# A minibinder for a bacterial HNH nuclease domain-containing protein

Target sequence: MVRYGSPQTVLPRLGQGSFRVMVTDAYQRRCAVTQERTLPALEASHIKPYSDNGPHKIENGILLRSDIHRLFDNGYVTITTDLTFEVSNRIKEEFENGRDYYALNGRRILVPRNSIFRPSPEFITWHNENKYLG

Starting binder sequence: SEVAEKLQKVAKKVMKFDGPLMIAANLVVIYVVKYMDGEMSKDEVIKELEAYKKEAEKNGNKKFVSLIEQFLKIIRASN

Modelled complex:
């Protein structure tokens, strides 16, 4: 390791920091919506996708269970600027299912303790307006 | 606290870095936040920030150096 830190701060080496590692640490290794702790089942999601000029910044990241991450990227779920989880009516309309996802609707999400790492309203608004199906 | 508030203001500026410095800037802020949260000691965070400052000086990144110096000034003055 090039940088020395405490044993509790297993951070990447300088030049090896990645979006996944930083977002995972910021969200305390838990899904923001379900608080799932099984790390292999979690993904660091861009709120505004990189392909749409979303930056590799922690405030453009959210740690999500893989199924929720896929729904988020496809617009079937979103987060609000009040930091709550929202589920689209399109799941029921298109798939006649979604009971477990609708049970999470309206839940306040887990966010990083320090506000500087929390989802930025700019990126949330982008997702609400450009991805979320309503 | 006043110290945490000052550190937070500098951190907002550092988090605006893009391009090649973005990862280093994020890591510097992560270390400062861990100090504010009591997860790193004063001596530990100073050591890490000095290492980032030295690398930034070597690479000629004057604005980044200046912001790291602001962090160090605040932290060194804190108890």
């Amino acid at each position: 390791m090039v940088r020395y830190g405490s044993p509790q701060t297993v951070l990447p080496r300088l030049g090896q920091g990645s979006f996944r590692v930083m977002v995972t640490d910021a969200y305390q290794r838990r899904c923001a919506v379900t608080q799932e702790r099984t790390l292999p089942a979690l993904e660091a999601s861009h709120i505004k996708p990189y392909s749409d000029n979303g930056p590799h910044k922690i405030e453009n990241g959210i740690l999500l269970r893989s199924d929720i991450h896929r729904l988020f990227d496809n617009g079937y779920v979103t987060i609000t600027t009040d930091l709550t989880f929202e589920v689209s009516n399109r799941i029921k309309e298109e798939f006649e299912n979604g009971r477990d996802y609708y049970a999470l609707n309206g839940r306040r999400i887990l966010v990083p303790r320090n506000s500087i790492f929390r989802p930025s309203p700019e990126f949330i608004t982008w997702h609400n307006e450009n991805k979320y199906l309503g | 606290s006043e110290v945490a508030e000052k550190l937070q203001k500098v951190a907002k500026k550092v988090m605006k870095f893009d391009g090649p410095l973005m990862i280093a800037a994020n890591l510097v802020v992560i270390y400062v936040v861990k100090y504010m949260d009591g997860e790193m000691s004063k001596d530990e965070v100073i050591k890490e920030l000095e290492a980032y400052k030295k690398e930034a000086e070597k690479n000629g990144n004057k604005k980044f150096v200046s912001l790291i110096e602001q962090f160090l000034k605040i932290i060194r003055a804190s108890n």

All structures and effects on binding described here are computed predictions, not measurements.

## Position 29 and helices 3 and 4

Step 1. What does V29A do in helix 2 of the binder?

Result: Computed binding goes down, and the starting design remains the incumbent. V29 rests against target I116 and F117. Alanine probably leaves this hydrophobic patch poorly covered, but the variant cannot be placed with confidence, so its contacts are unknown.

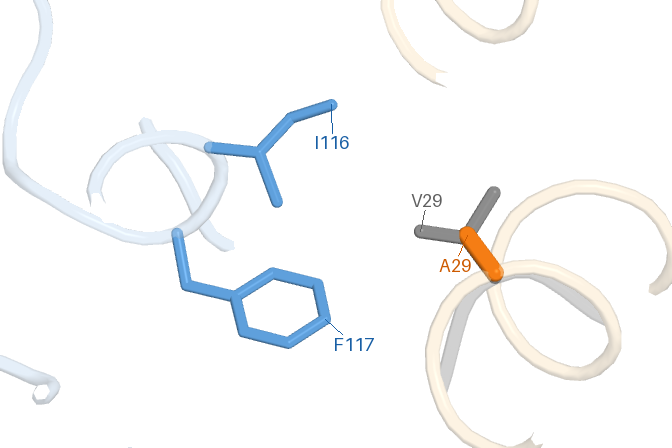
V29A is laid onto the earlier pose beside target I116 and F117, with the old side chain gray, the new one orange and target residues blue. Dashes in these pictures mark polar contacts in a single prediction; some don't hold up in repeat predictions, and the text doesn't count them.

Step 2. How does the binder fare with E55N, in helix 3?

Result: The variant is inferior by the score and is dropped. E55 has no consistent contact with the target, and the variant's placement is uncertain. Asparagine removes a charge and is less suited to helices, but the contacts do not explain the loss.

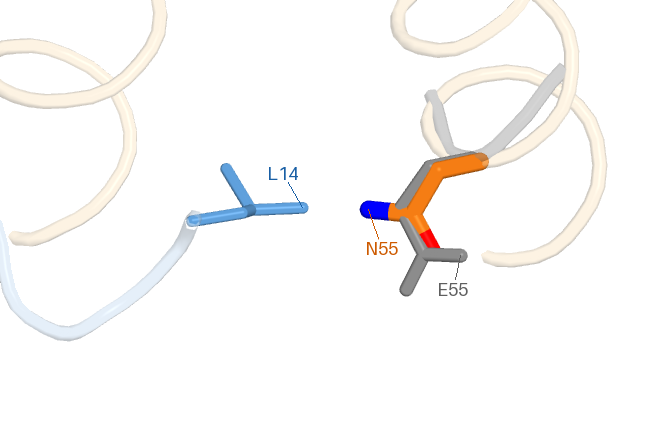
E55N is laid onto the earlier pose, with target L14 drawn.

Step 3. What follows from E48S, also in helix 3?

Result: Computed binding goes down, so E48 stays. The glutamate only grazes target G5, and no reliable binding position emerges with serine. Such a light touch explains little, although serine may make the helix less stable.

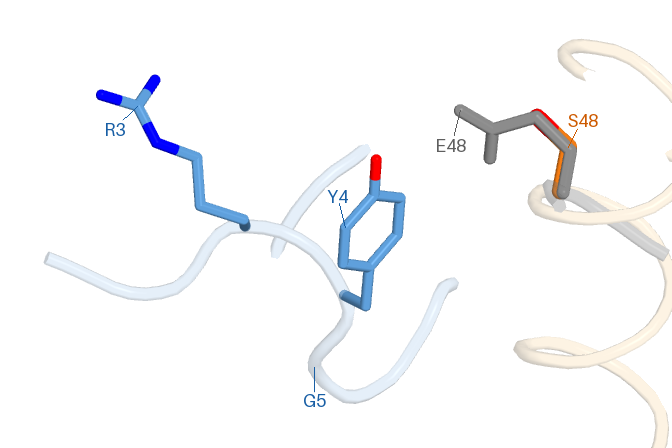
E48S is shown with target R3, Y4 and G5.

Step 4. What is the effect of L67K, in helix 4?

Result: Computed binding goes up, and the variant becomes the incumbent. Neither leucine nor lysine keeps in contact with the target. Trading a hydrophobic side chain for a charged one may affect the binder's own fold or surface, but no contact accounts for the gain.

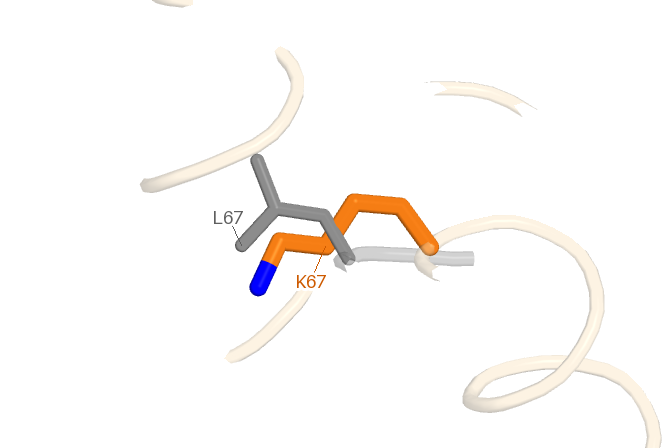
L67K is shown with no target residue near enough to draw.

## The first half of helix 2

Step 5. What happens with N26Q?

Result: The variant is far superior by the score and takes over as the incumbent, keeping L67K. Binder N26 lies against target M22. Q26 holds that contact, adds packing against target K57 and hydrogen-bonds to the backbone of target H56 and I58. Glutamine has the same amide as asparagine on an arm one carbon longer, which apparently brings it within reach of the loop's backbone.

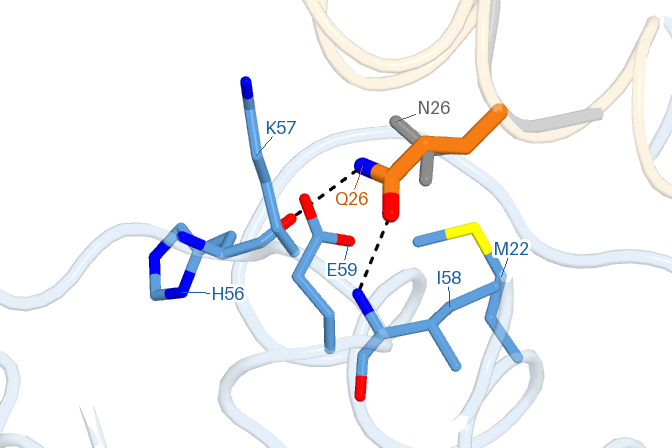
N26Q is shown near target M22, H56, K57, I58 and E59, with the old binder laid onto the new pose.

Step 6. How does M22L in the binder compare with the incumbent?

Result: Computed binding goes down, and the methionine is retained. Binder M22 lies along target P55, H56 and K57, whereas leucine meets only H56 and K57. The salt bridge from binder D18 to target K57 also disappears. A long, flexible side chain seems to follow this loop better than a shorter, branched one.

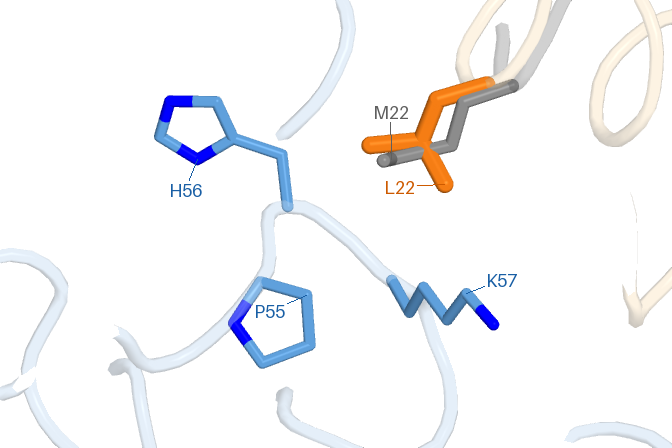
Binder M22L is shown with target P55, H56 and K57.

Step 7. What does Q26Y do?

Result: Computed binding goes down sharply, and Q26 stays. Tyrosine keeps the packing on target M22 and K57, extends it to I58 and F117, and hydrogen-bonds to E59. However, the backbone hydrogen bonds to target H56 and I58 vanish, the binder shifts, and its D18 loses the bridge to K57. The ring's wider contact apparently cannot replace a well-placed amide.

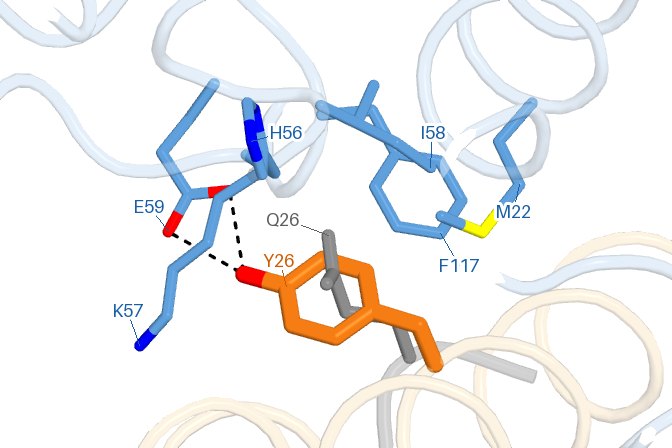
Q26Y is shown with target M22, H56, K57, I58, E59 and F117.

Step 8. And Q26I?

Result: This variant is far inferior by the score and is set aside. Its position on the target is too uncertain to read contacts from. Isoleucine's side chain cannot form glutamine's hydrogen bonds to the backbone of target H56 and I58. Together, the residues tried here suggest that the site needs both reach and the right polar group.

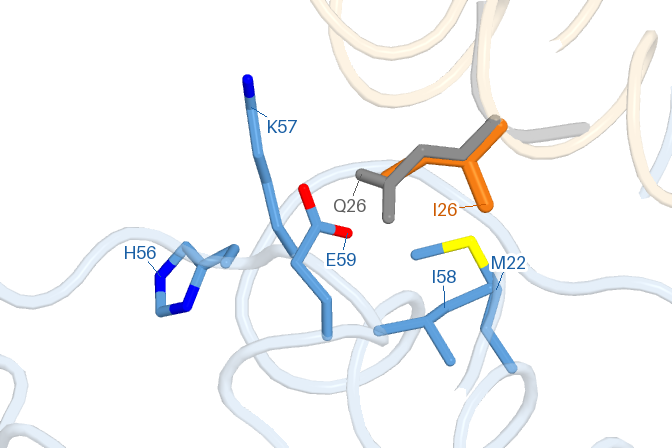
Q26I is laid onto the earlier pose, near target M22, H56, K57, I58 and E59.

Step 9. What comes of I23Y?

Result: Computed binding is about level, so the incumbent keeps I23. Isoleucine touches target S18, while tyrosine spreads across S18, F19, M22 and H56. There seems to be room for a ring, but the broader contact brings no predicted advantage.

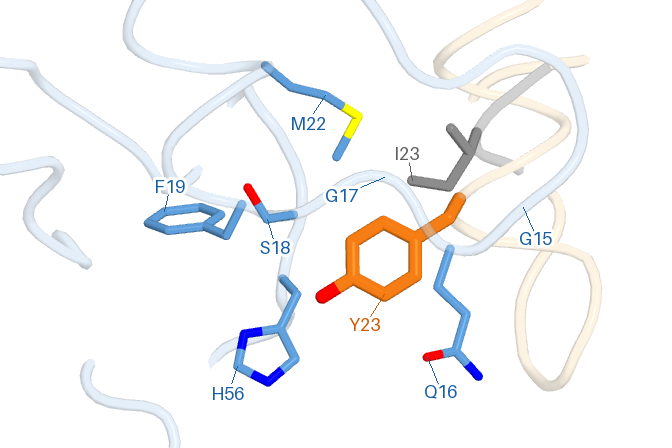
I23Y is shown with nearby target residues, including S18, F19, M22 and H56.

## Charged side chains around the interface

Step 10. How does the binder respond to K34F, in helix 2?

Result: Computed binding goes down by a wide margin, and the change is discarded. Binder K34 forms a salt bridge with target D25, while phenylalanine instead leans on target P7. The binder moves, its K12 leaves target I116, and its D18 parts from target K57. The charge pair may help hold the whole binder in register, although the ring's bulk could also cause the shift.

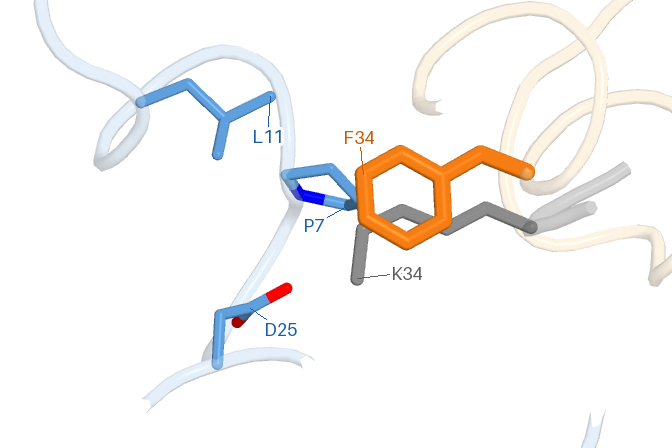
K34F is shown with target P7, L11 and D25.

Step 11. What about D18Y, in the loop before helix 2?

Result: By the score, the variant is far inferior, so D18 remains. Aspartate forms a salt bridge with target K57, but tyrosine only brushes that lysine, and the binder settles differently. A small acidic residue appears to suit this positive charge much better than a large neutral ring.

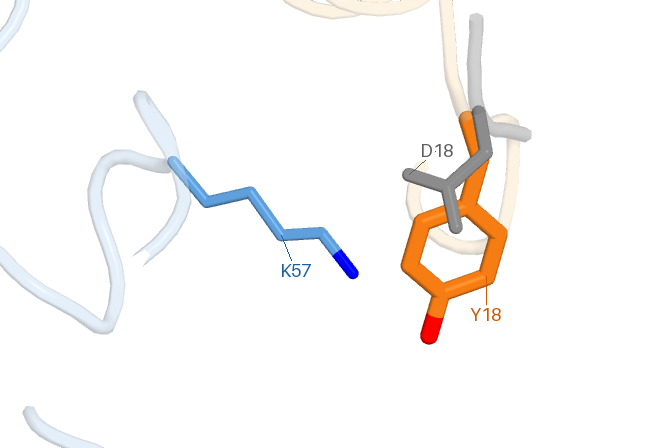
D18Y is shown with target K57.

Step 12. What does D37I do, late in helix 2?

Result: Computed binding goes down steeply, and the incumbent stands. Binder D37 forms a salt bridge with target R113 in the starting design but makes only marginal contact with it in the incumbent. The variant has no dependable placement. Losing a negative charge near the arginine may matter, though so faint a contact does not explain the size of the drop.

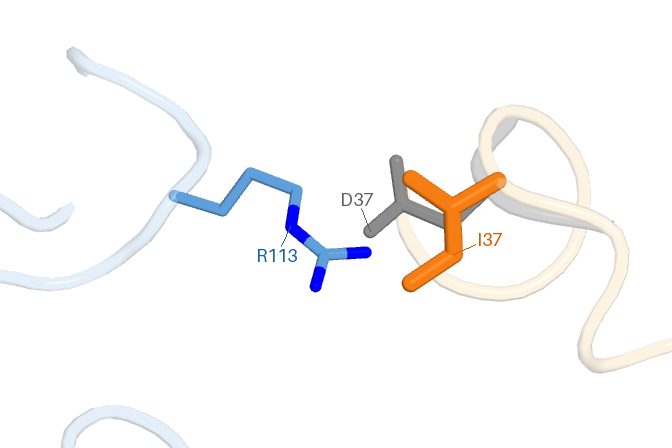
D37I is laid onto the earlier pose, with target R113 drawn.

## The middle of helix 2 and the preceding loop

Step 13. What is the effect of I30M?

Result: Computed binding hardly moves, and the change is not carried forward. Binder I30 nestles against target L11, M22, I58 and F117; methionine keeps these partners except L11 and adds D25. As the binder shifts, its I23 meets target M22, its Q26 packs against I58, and its E39 forms a salt bridge with R113. The bridge from binder D18 to target K57 is lost. These gains and losses may cancel, with either hydrophobic side chain filling the site adequately.

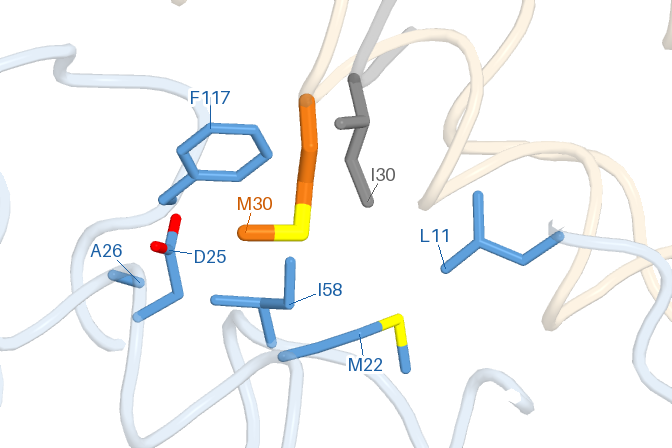
I30M is shown with target L11, M22, D25, A26, I58 and F117.

Step 14. How does I30T compare?

Result: It is inferior by the score, so I30 stays. Threonine loses isoleucine's contacts with target L11 and M22 and only skims D25, I58 and F117, while the binder changes position. It is branched like isoleucine but smaller and polar. Since methionine is tolerated, hydrophobic bulk probably matters more here than exact shape.

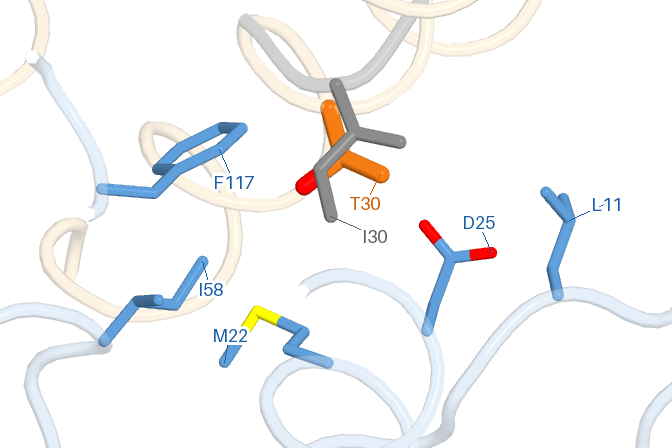
I30T is shown with target L11, M22, D25, I58 and F117.

Step 15. What happens with L27M?

Result: Computed binding goes up, making this variant the incumbent. Binder L27 contacts target L11, P12 and M22, and methionine keeps P12 and M22 while releasing L11. The binder shifts, bringing its I23 against target M22 and its Q26 against I58. The flexible side chain may let helix 2 seat better. Those same neighboring contacts also appear with I30M, which brings no gain, so they may not be the whole explanation.

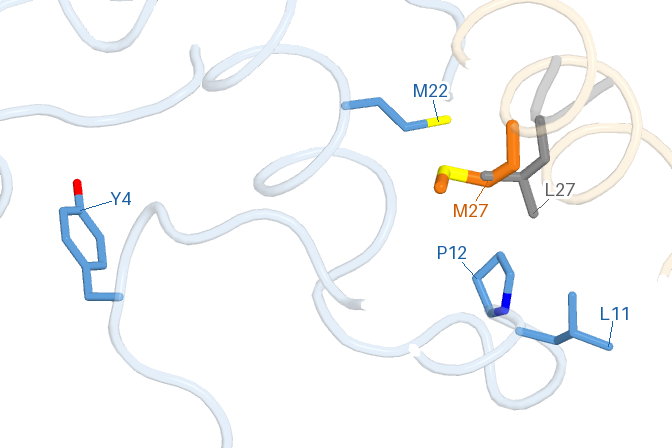
L27M is shown with target Y4, L11, P12 and M22.

Step 16. What does F17E do in the loop before helix 2?

Result: The two designs are about equal by the score, and F17 is kept. Phenylalanine has only glancing contact with target K57. E17 makes a backbone hydrogen bond with that residue rather than a salt bridge, while binder M15 loses its packing on target I116. One effect may offset the other.

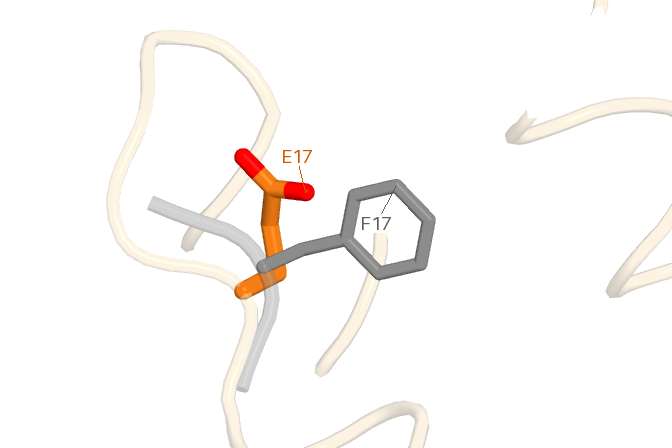
F17E is shown with the old binder laid onto the new pose and no target residue near enough to draw.

## What the target wants from a binder

The best design carries N26Q+L27M+L67K. It is far superior to the start by the score, and its interface is predicted with confidence.

Final binder sequence: SEVAEKLQKVAKKVMKFDGPLMIAAQMVVIYVVKYMDGEMSKDEVIKELEAYKKEAEKNGNKKFVSKIEQFLKIIRASN

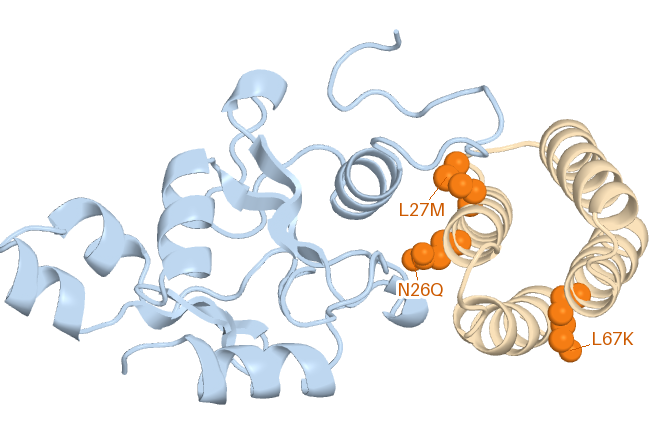
The final complex is shown with the target pale blue, the binder pale orange and the side chains that differ from the start as orange spheres.

The predictions favor an interface built on helix 2, with glutamine at binder position 26 reaching the backbone of target H56 and I58. Around it, they favor hydrophobic side chains: methionine at 22 along target P55 to K57, methionine at 27 against target P12 and M22, and valine at 29 against target I116 and F117. Position 30 accepts isoleucine or methionine against target M22, I58 and F117. Binder Q8, K12, M15 and V33 also contact the target's N114 to F117 stretch, but their preferences are untested.

Among charged residues, the predictions favor binder D18 opposite target K57 and binder K34 opposite target D25. They also favor D37, E48, E55 and K67 in the binder, for reasons the contacts leave unclear.

The changes to avoid, as modelled, are shrinking the hydrophobic side chains at 29 and 30, putting leucine at 22, replacing Q26 with tyrosine or isoleucine, and swapping the charges at 18, 34 or 37 for bulky neutral groups. Added contact at 17 or 23 brings no predicted gain: a well-matched side chain appears to count for more than the area it covers.